Mutating a minibinder against an ADP-ribosylglycohydrolase family protein

The surface this binder covers, on an ADP-ribosylglycohydrolase family protein, is built mostly from helices, with a few adjoining loops. It mixes aliphatic and aromatic side chains with charged ones, and the binder, a 69-residue miniprotein of three helices, meets it mainly through its first two. All structures and binding changes described here are computational predictions, not laboratory observations.

Target sequence: MEVCYEGSKDRQIDSNKRRACVGPVGWAFDTIEDVLVYAKCSAECTHNHPEGIKGAQATALCVLMGRKGLSKEEIRSEISARFGYNLNFTCDEIRNTYKWGGTCQDTVPQAIVAFLDGNNFEDCIRNAVSIGGDSDTIACITGSIAEAYYGVPEELYVEAFNRLTPHFKNVVTEFEEKFGNNIL

Starting binder: GHDLEEIMEYASDLAMEMMKELLSQGPDLYILIAAIAFFPKFFRRFFLFYVRFSGGGDDFRRRRRRRRH

This is the structural model for those sequences.
């Protein structure tokens, strides 16, 4: 909406890509300080948009906390306190408001709440998709956090692999064959 | 630093191409959920490998080694 169209089409696309793709920073570093620094570095190259940087940092920190075994209440408290997000709403509440033309400005808080409300990986994704709007971006952010917290069901991962083109199957297979045993 | 961002961009572009391929197969919710299951796991593993293997992970490996038990 207005926030999604503040910049050029290229800037908007880069901002969404950065928020959806910052999850690996939460895996690469083991301290909040490092995660925040490198998530910010990752976001700054597209454009210096304060809310985009904040969203990237929040997403990566949720990933760190999720993989470190912190509870959902610990994650909710830390993210609310650090970033000033209101996370005290439910997916049901968002769904009702969203059918009145909600904006993508709130993508990261919505994705986090979709995760917080879920009871397993698939449930988190179904929550994120149910919100509507920029649901692909919301679902990708939610999925990064849910993967760190819950893990990914093997059958879903295999289903996606089986649907890849031969080219992409070869990319994945070559990676797993050569290096997969050395990477978590 | 700067190598980390280049690695992130490469890995994210590859992962997004795979995601688009999966989603082009139809509007089935199950396919979307499977794609979302695949993307974060493969992307982060590919990213961490690429950082470790491409030489840009020298700083990354040092930080991991400082955390030995």

Each candidate adds one or more binder mutations to the running best, which at first is the starting design.

Should the A37->Y candidate bind the target worse than the running best?

Result: Yes, it is predicted to bind far worse. In the binder's second helix, A37 sits against target F121 and L156, and with tyrosine there no reliable bound arrangement emerges. A space that suits a methyl group probably cannot hold a phenol ring. Alanine stays.

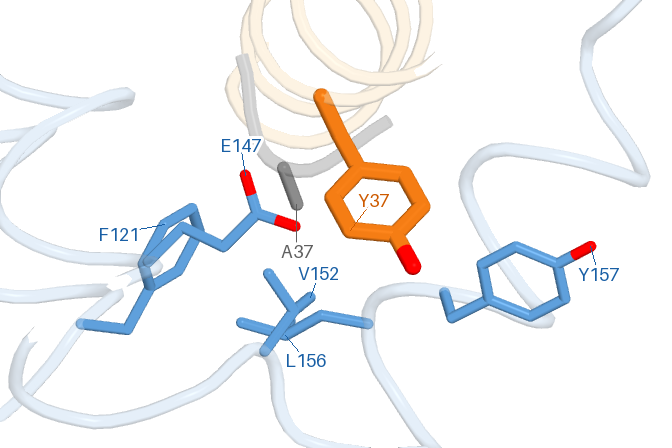
A37->Y near target F121, L156 and Y157, with the old side chain in gray, the new one in orange and target residues in blue. In every panel, a dashed line is a polar contact in that particular model; some don't hold up in repeat predictions, and the text doesn't count them.

How should D13->N with A34->L rank against the running best?

Result: Above it in predicted binding, so both mutations carry forward. Binder position 13, in the first helix, gives up its salt bridge to target K17. In the second helix, leucine at 34 keeps alanine's contacts with target E159 and A160 and also reaches L156 and R163. The binder shifts, gaining some contacts and losing others, including those of its L22 with target A160 and L164. Broader nonpolar packing may outweigh the lost charge pair, though neither mutation is tested alone.

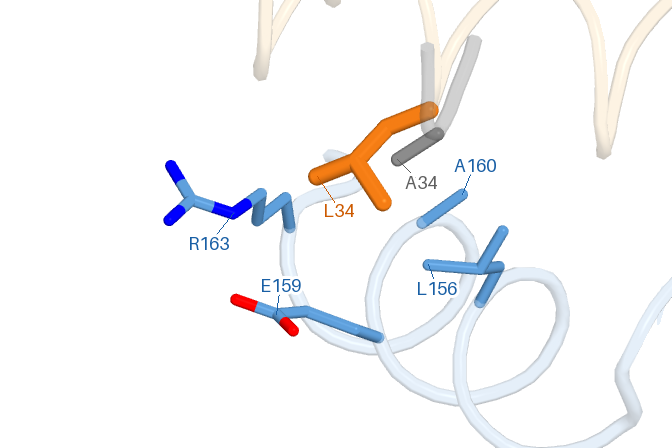
A34->L beside target L156, E159, A160 and R163.

What would you expect from E21->D?

Result: Expect roughly unchanged binding. In the first helix, binder E21 lies against target T165 and F168, while the shorter aspartate reaches only F168. The threonine contact seems to matter little, and the running best keeps glutamate.

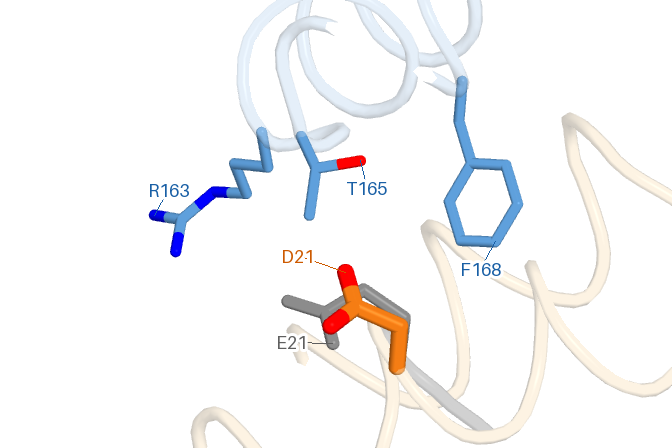
E21->D with target R163, T165 and F168.

Does L22->I weaken or strengthen binding?

Result: It strengthens predicted binding and joins the running best. Leucine at this first-helix position touches target R163, whereas isoleucine settles against A160 and L164. Binder M18 also picks up target L164, and binder R52 regains a hydrogen bond to the backbone of target N182. The two side chains are the same size, so branching closer to the backbone plausibly fits this nonpolar patch better.

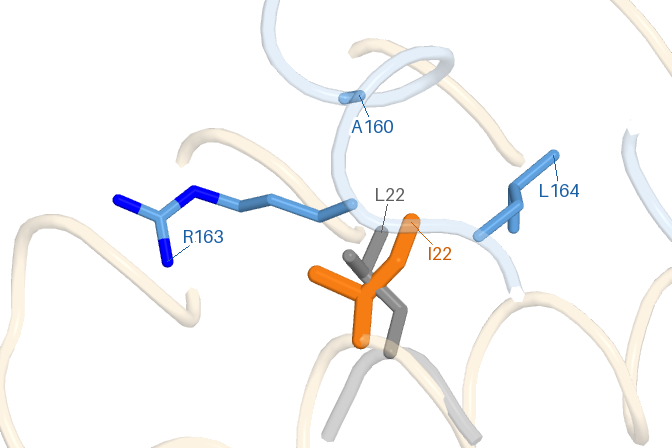
L22->I next to target A160, R163 and L164.

Does combining I22->R, L29->F, F46->Y and R67->Y compromise binding?

Result: Yes, severely in the prediction, and the set is dropped. Beforehand, binder I22 contacts target A160 and L164, binder L29 meets target R126 and V129, and binder F46 rests on target F175; binder R67 has no stable partner. The candidate cannot be placed on the target with confidence. Adding charge, bulk or a hydroxyl at packed positions could each be responsible.

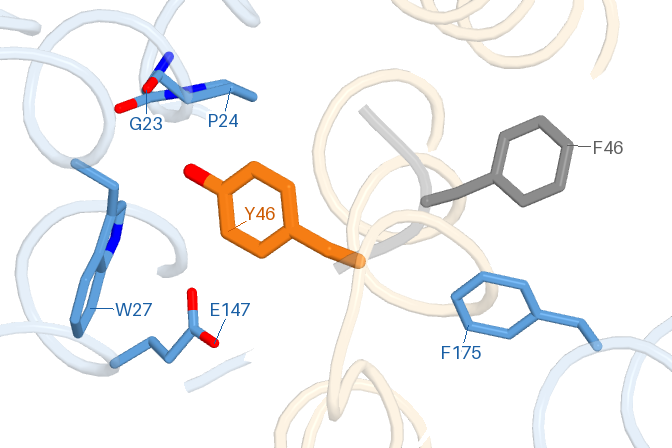
F46->Y, with the candidate laid onto the earlier design's pose, near target P24, W27 and F175.

Does L4->F favor or disfavor binding?

Result: It favors binding in the model and is kept. In the running best, L4 near the start of the first helix makes no lasting contact. Phenylalanine reaches target V25, F29 and Y38, and binder M8 gains a contact with target P24. The larger ring probably bridges a gap to this aromatic patch and helps hold down the end of the helix.

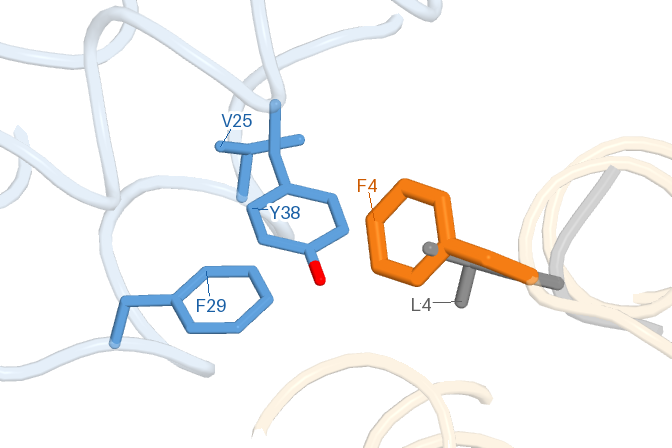
L4->F among target V25, F29 and Y38.

Should R45->T bind worse than the running best?

Result: Yes, its computed binding is far worse. From the second helix, binder R45 lies along target F175, I183 and L184 and forms a salt bridge with E176. Threonine only grazes target F175. Arginine appears to do two jobs here, packing with its long chain and pairing with its charged tip, and a short neutral residue can replace neither. Arginine stays.

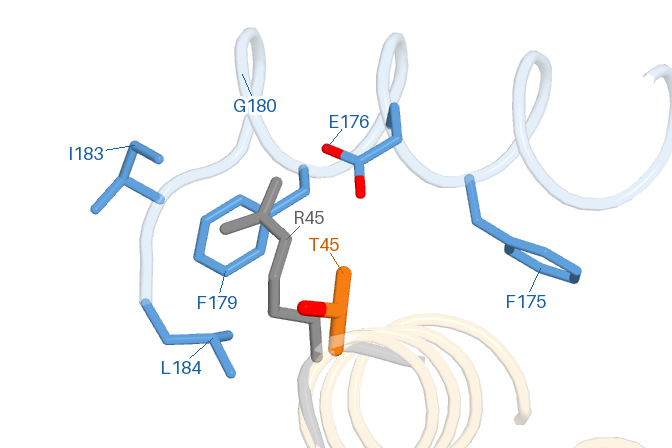
R45->T with target F175, E176, I183 and L184.

Where should M16->D rank against the running best?

Result: Far below it in the prediction, so methionine stays. In the first helix, binder M16 touches target C4. Aspartate instead forms a salt bridge with target K17, while contacts elsewhere rearrange: some appear, but binder M8, M18 and P40 lose target P24, L164 and G143, respectively. The new charge pair may not repay the lost packing and the cost of stripping water from a carboxylate.

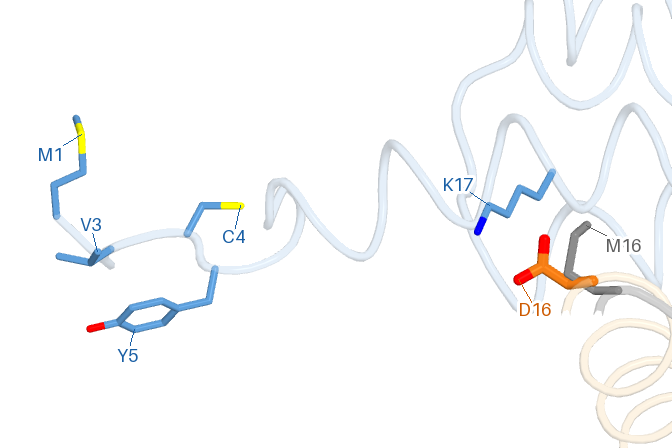
M16->D near target C4, Y5 and K17.

What would you expect if R64->K were applied?

Result: Expect about the same binding. Neither side chain at this third-helix position holds on to the target, and the positive charge is conserved. Binder M19 and L23 pick up target I13 and R11, respectively, without evident benefit, and the mutation is not kept.

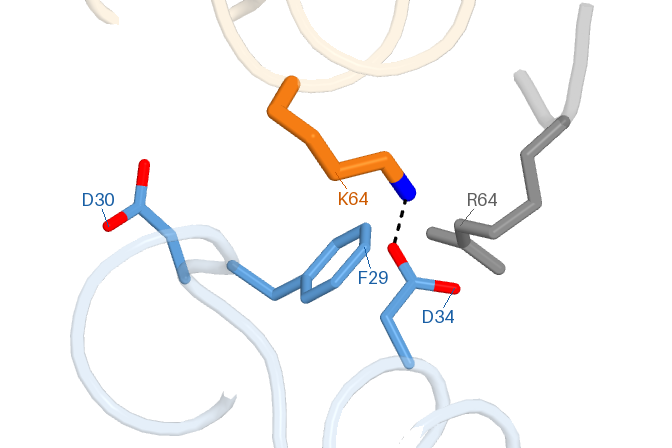
R64->K, with the old binder laid onto the new pose, near target F29, D30 and D34.

Do L34->R, F49->P, F53->M and R64->M together weaken or strengthen binding?

Result: They greatly weaken predicted binding and are discarded. In the running best, L34 contacts target L156, E159 and R163, and binder F49 nestles against target F175, F179 and I183. Binder F53 only brushes target N182, and binder R64 has no regular partner. The candidate yields no trustworthy complex. Proline may disrupt the second helix, and arginine may sit poorly beside target R163, but the effects cannot be separated.

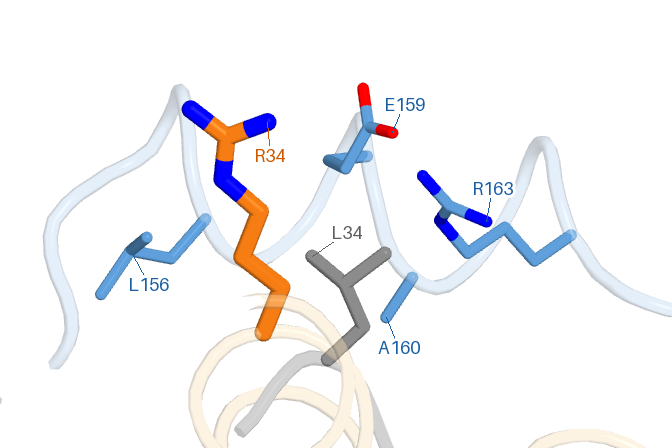
L34->R beside target L156, E159, A160 and R163.

Does R45->W compromise binding relative to the running best?

Result: Yes, modelled binding falls sharply, and arginine is retained. Tryptophan touches target F175 and E176 but lacks arginine's salt bridge and its contacts with target I183 and L184. The binder also shifts, and its F4, M8 and I31 lose contacts. As threonine also fails here, the position seems to need reach and positive charge, which bulk alone cannot supply.

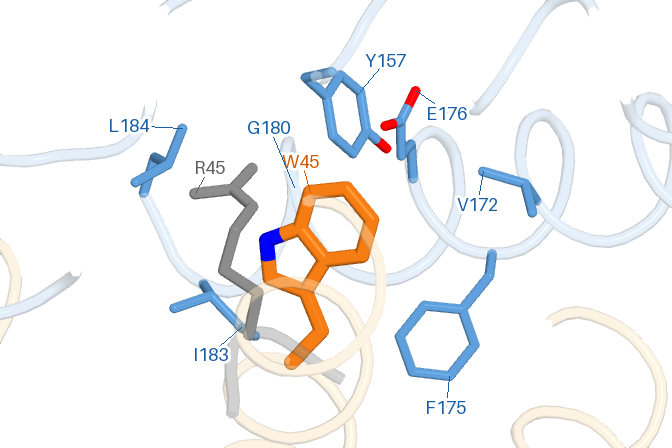
R45->W with target F175, E176, I183 and L184.

Does E9->S with R45->E favor or disfavor binding?

Result: The pair strongly disfavors predicted binding and is dropped. Binder position 9, in the first helix, has no persistent contact before or after. Glutamate at 45 still touches target F175 but loses I183 and L184 and puts a negative charge beside target E176. Repulsion in place of a salt bridge is the likelier cause, in line with the other replacements of this arginine, though E9->S is not tested separately.

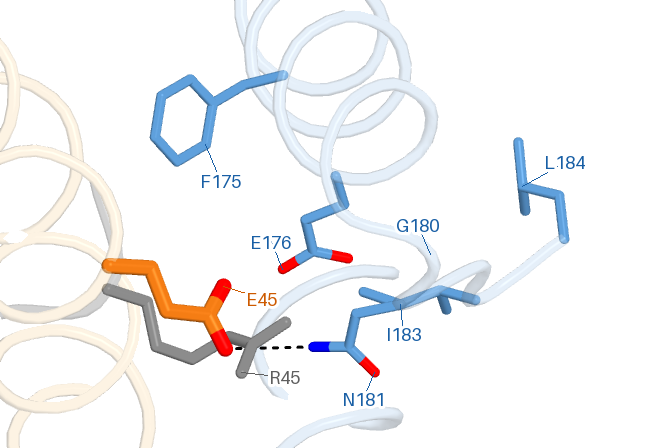
R45->E near target F175, E176, I183 and L184.

Should R61->K bind worse than the running best?

Result: No, it is predicted to bind about equally well. Neither arginine nor lysine engages the target from this third-helix position, so a swap that preserves charge probably has little to disturb. The running best is unchanged.

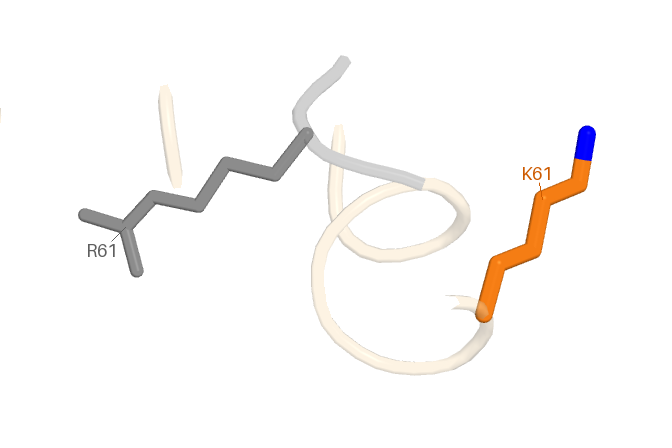
R61->K, with the old binder laid onto the new pose and no target residue close enough to draw.

How should M8->K with F38->Y rank?

Result: Far below the running best in computed binding, so neither is kept. Binder M8 rests on target P24, and binder F38, in the second helix, sits among target Y157, A160 and L164. After mutation, no dependable binding geometry is found. Both changes bring polar groups into largely nonpolar contacts, and either could be costly to bury.

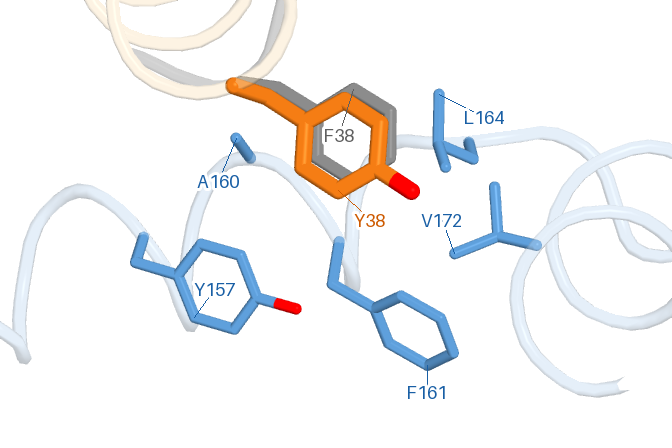
F38->Y among target Y157, A160, F161, L164 and V172.

What would you expect from E5->R with R61->S?

Result: Expect little change in binding. In the first helix, binder E5 touches target S42 and C45 and hydrogen-bonds to the S42 backbone. Arginine loses that bond and lies against target C41 and C45, apparently an even trade. Binder position 61 still has no stable contact, and the pair is not carried forward.

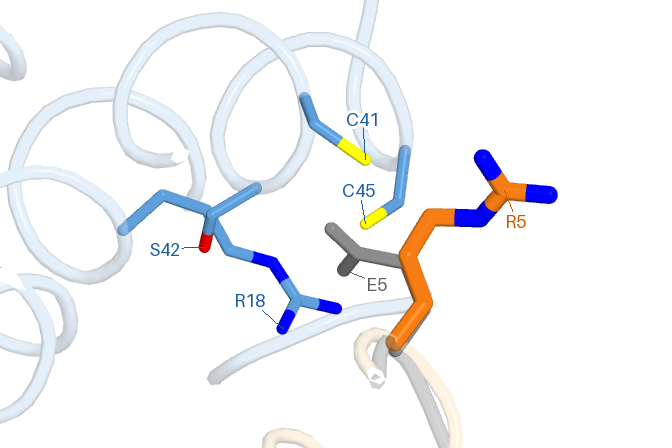
E5->R near target R18, C41, S42 and C45.

Does L23->N weaken or strengthen binding?

Result: Neither; predicted binding holds steady. Leucine at this first-helix position touches target M1, while asparagine hydrogen-bonds to the backbone of target R11. Along with a few contact changes elsewhere, the polar bond seems to offset the lost packing. Leucine stays.

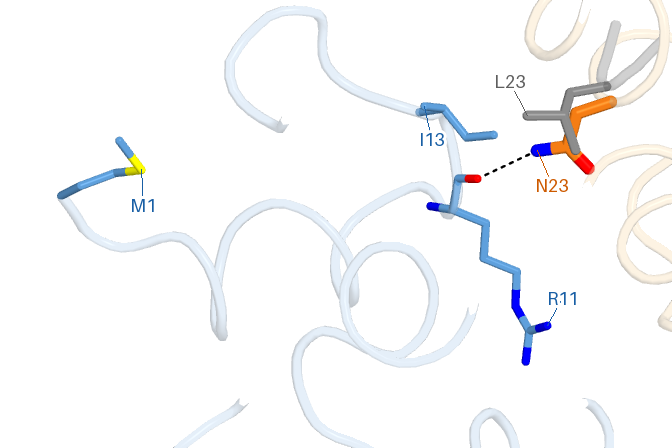
L23->N with target M1, R11 and I13.

Does combining E5->R, Y30->K, I31->T and F43->H compromise binding?

Result: No, it improves predicted binding and becomes the running best. Binder R5 again trades target S42 for C41 while keeping C45, and this time adds a salt bridge to target E44. In the second helix, binder Y30 only skims target L156, E159 and R163, whereas lysine forms a salt bridge with E159. Threonine at 31 turns packing against target R163 into a hydrogen bond, and histidine at 43 keeps phenylalanine's contacts with target C21 and P24. Better polar pairing may explain the gain, but no single mutation can be credited, and E5->R brought no gain when paired with R61->S.

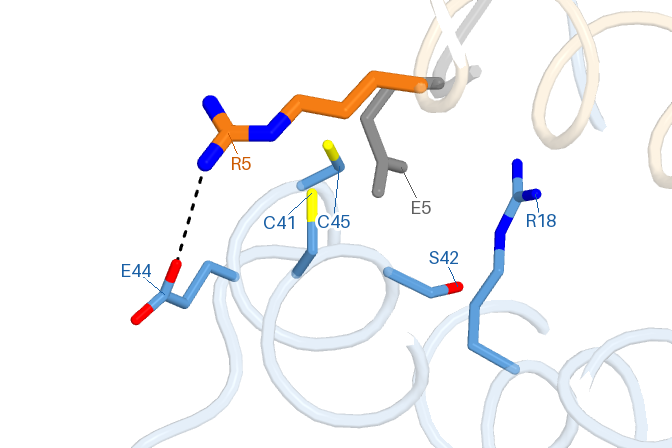
E5->R near target R18, C41, S42, E44 and C45.

That candidate is the best overall. It carries L4->F, E5->R, D13->N, L22->I, Y30->K, I31->T, A34->L and F43->H, has a confidently modelled interface, and is predicted to bind far better than the starting design.

Final binder: GHDFREIMEYASNLAMEMMKEILSQGPDLKTLILAIAFFPKFHRRFFLFYVRFSGGGDDFRRRRRRRRH

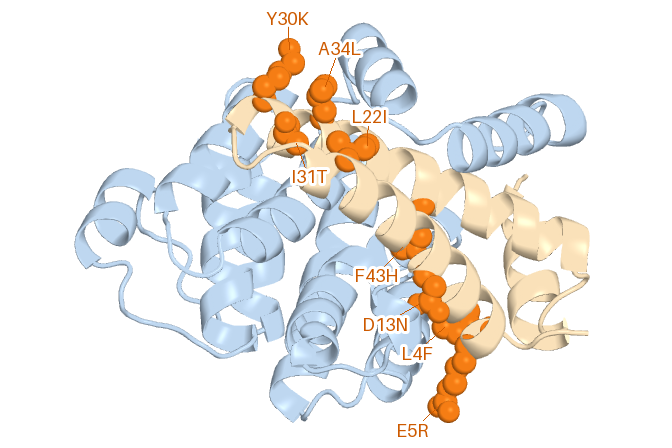
The whole final complex, with the target in pale blue, the binder in pale orange and side chains that differ from the start as orange spheres.

Against this target, the predictions favor a closely fitted nonpolar core along the binder's second helix. That means a small residue at 37 against target F121 and L156, and phenylalanines at binder 38, 46 and 49 facing the surface around target L164 and F175. Leucine at binder 34 extends this core, though its benefit is seen only alongside D13->N. In the first helix, the clearest gains come from isoleucine at 22, against target A160 and L164, and phenylalanine at 4, against target V25 and Y38.

Among polar contacts, the predictions most clearly favor arginine at binder 45, which both packs against the target and pairs with its E176. As a group, they also favor positive residues at binder 5 and 30 facing target E44 and E159, threonine at binder 31 facing target R163, and histidine at binder 43. Binder positions 21, 23, 61 and 64 tolerate the single swaps tried. The changes to avoid are bulk at binder 37, aspartate at 16 and loss of arginine at 45, along with, on the less certain evidence of combined mutations, proline within the second helix and new charges or hydroxyls in the nonpolar core.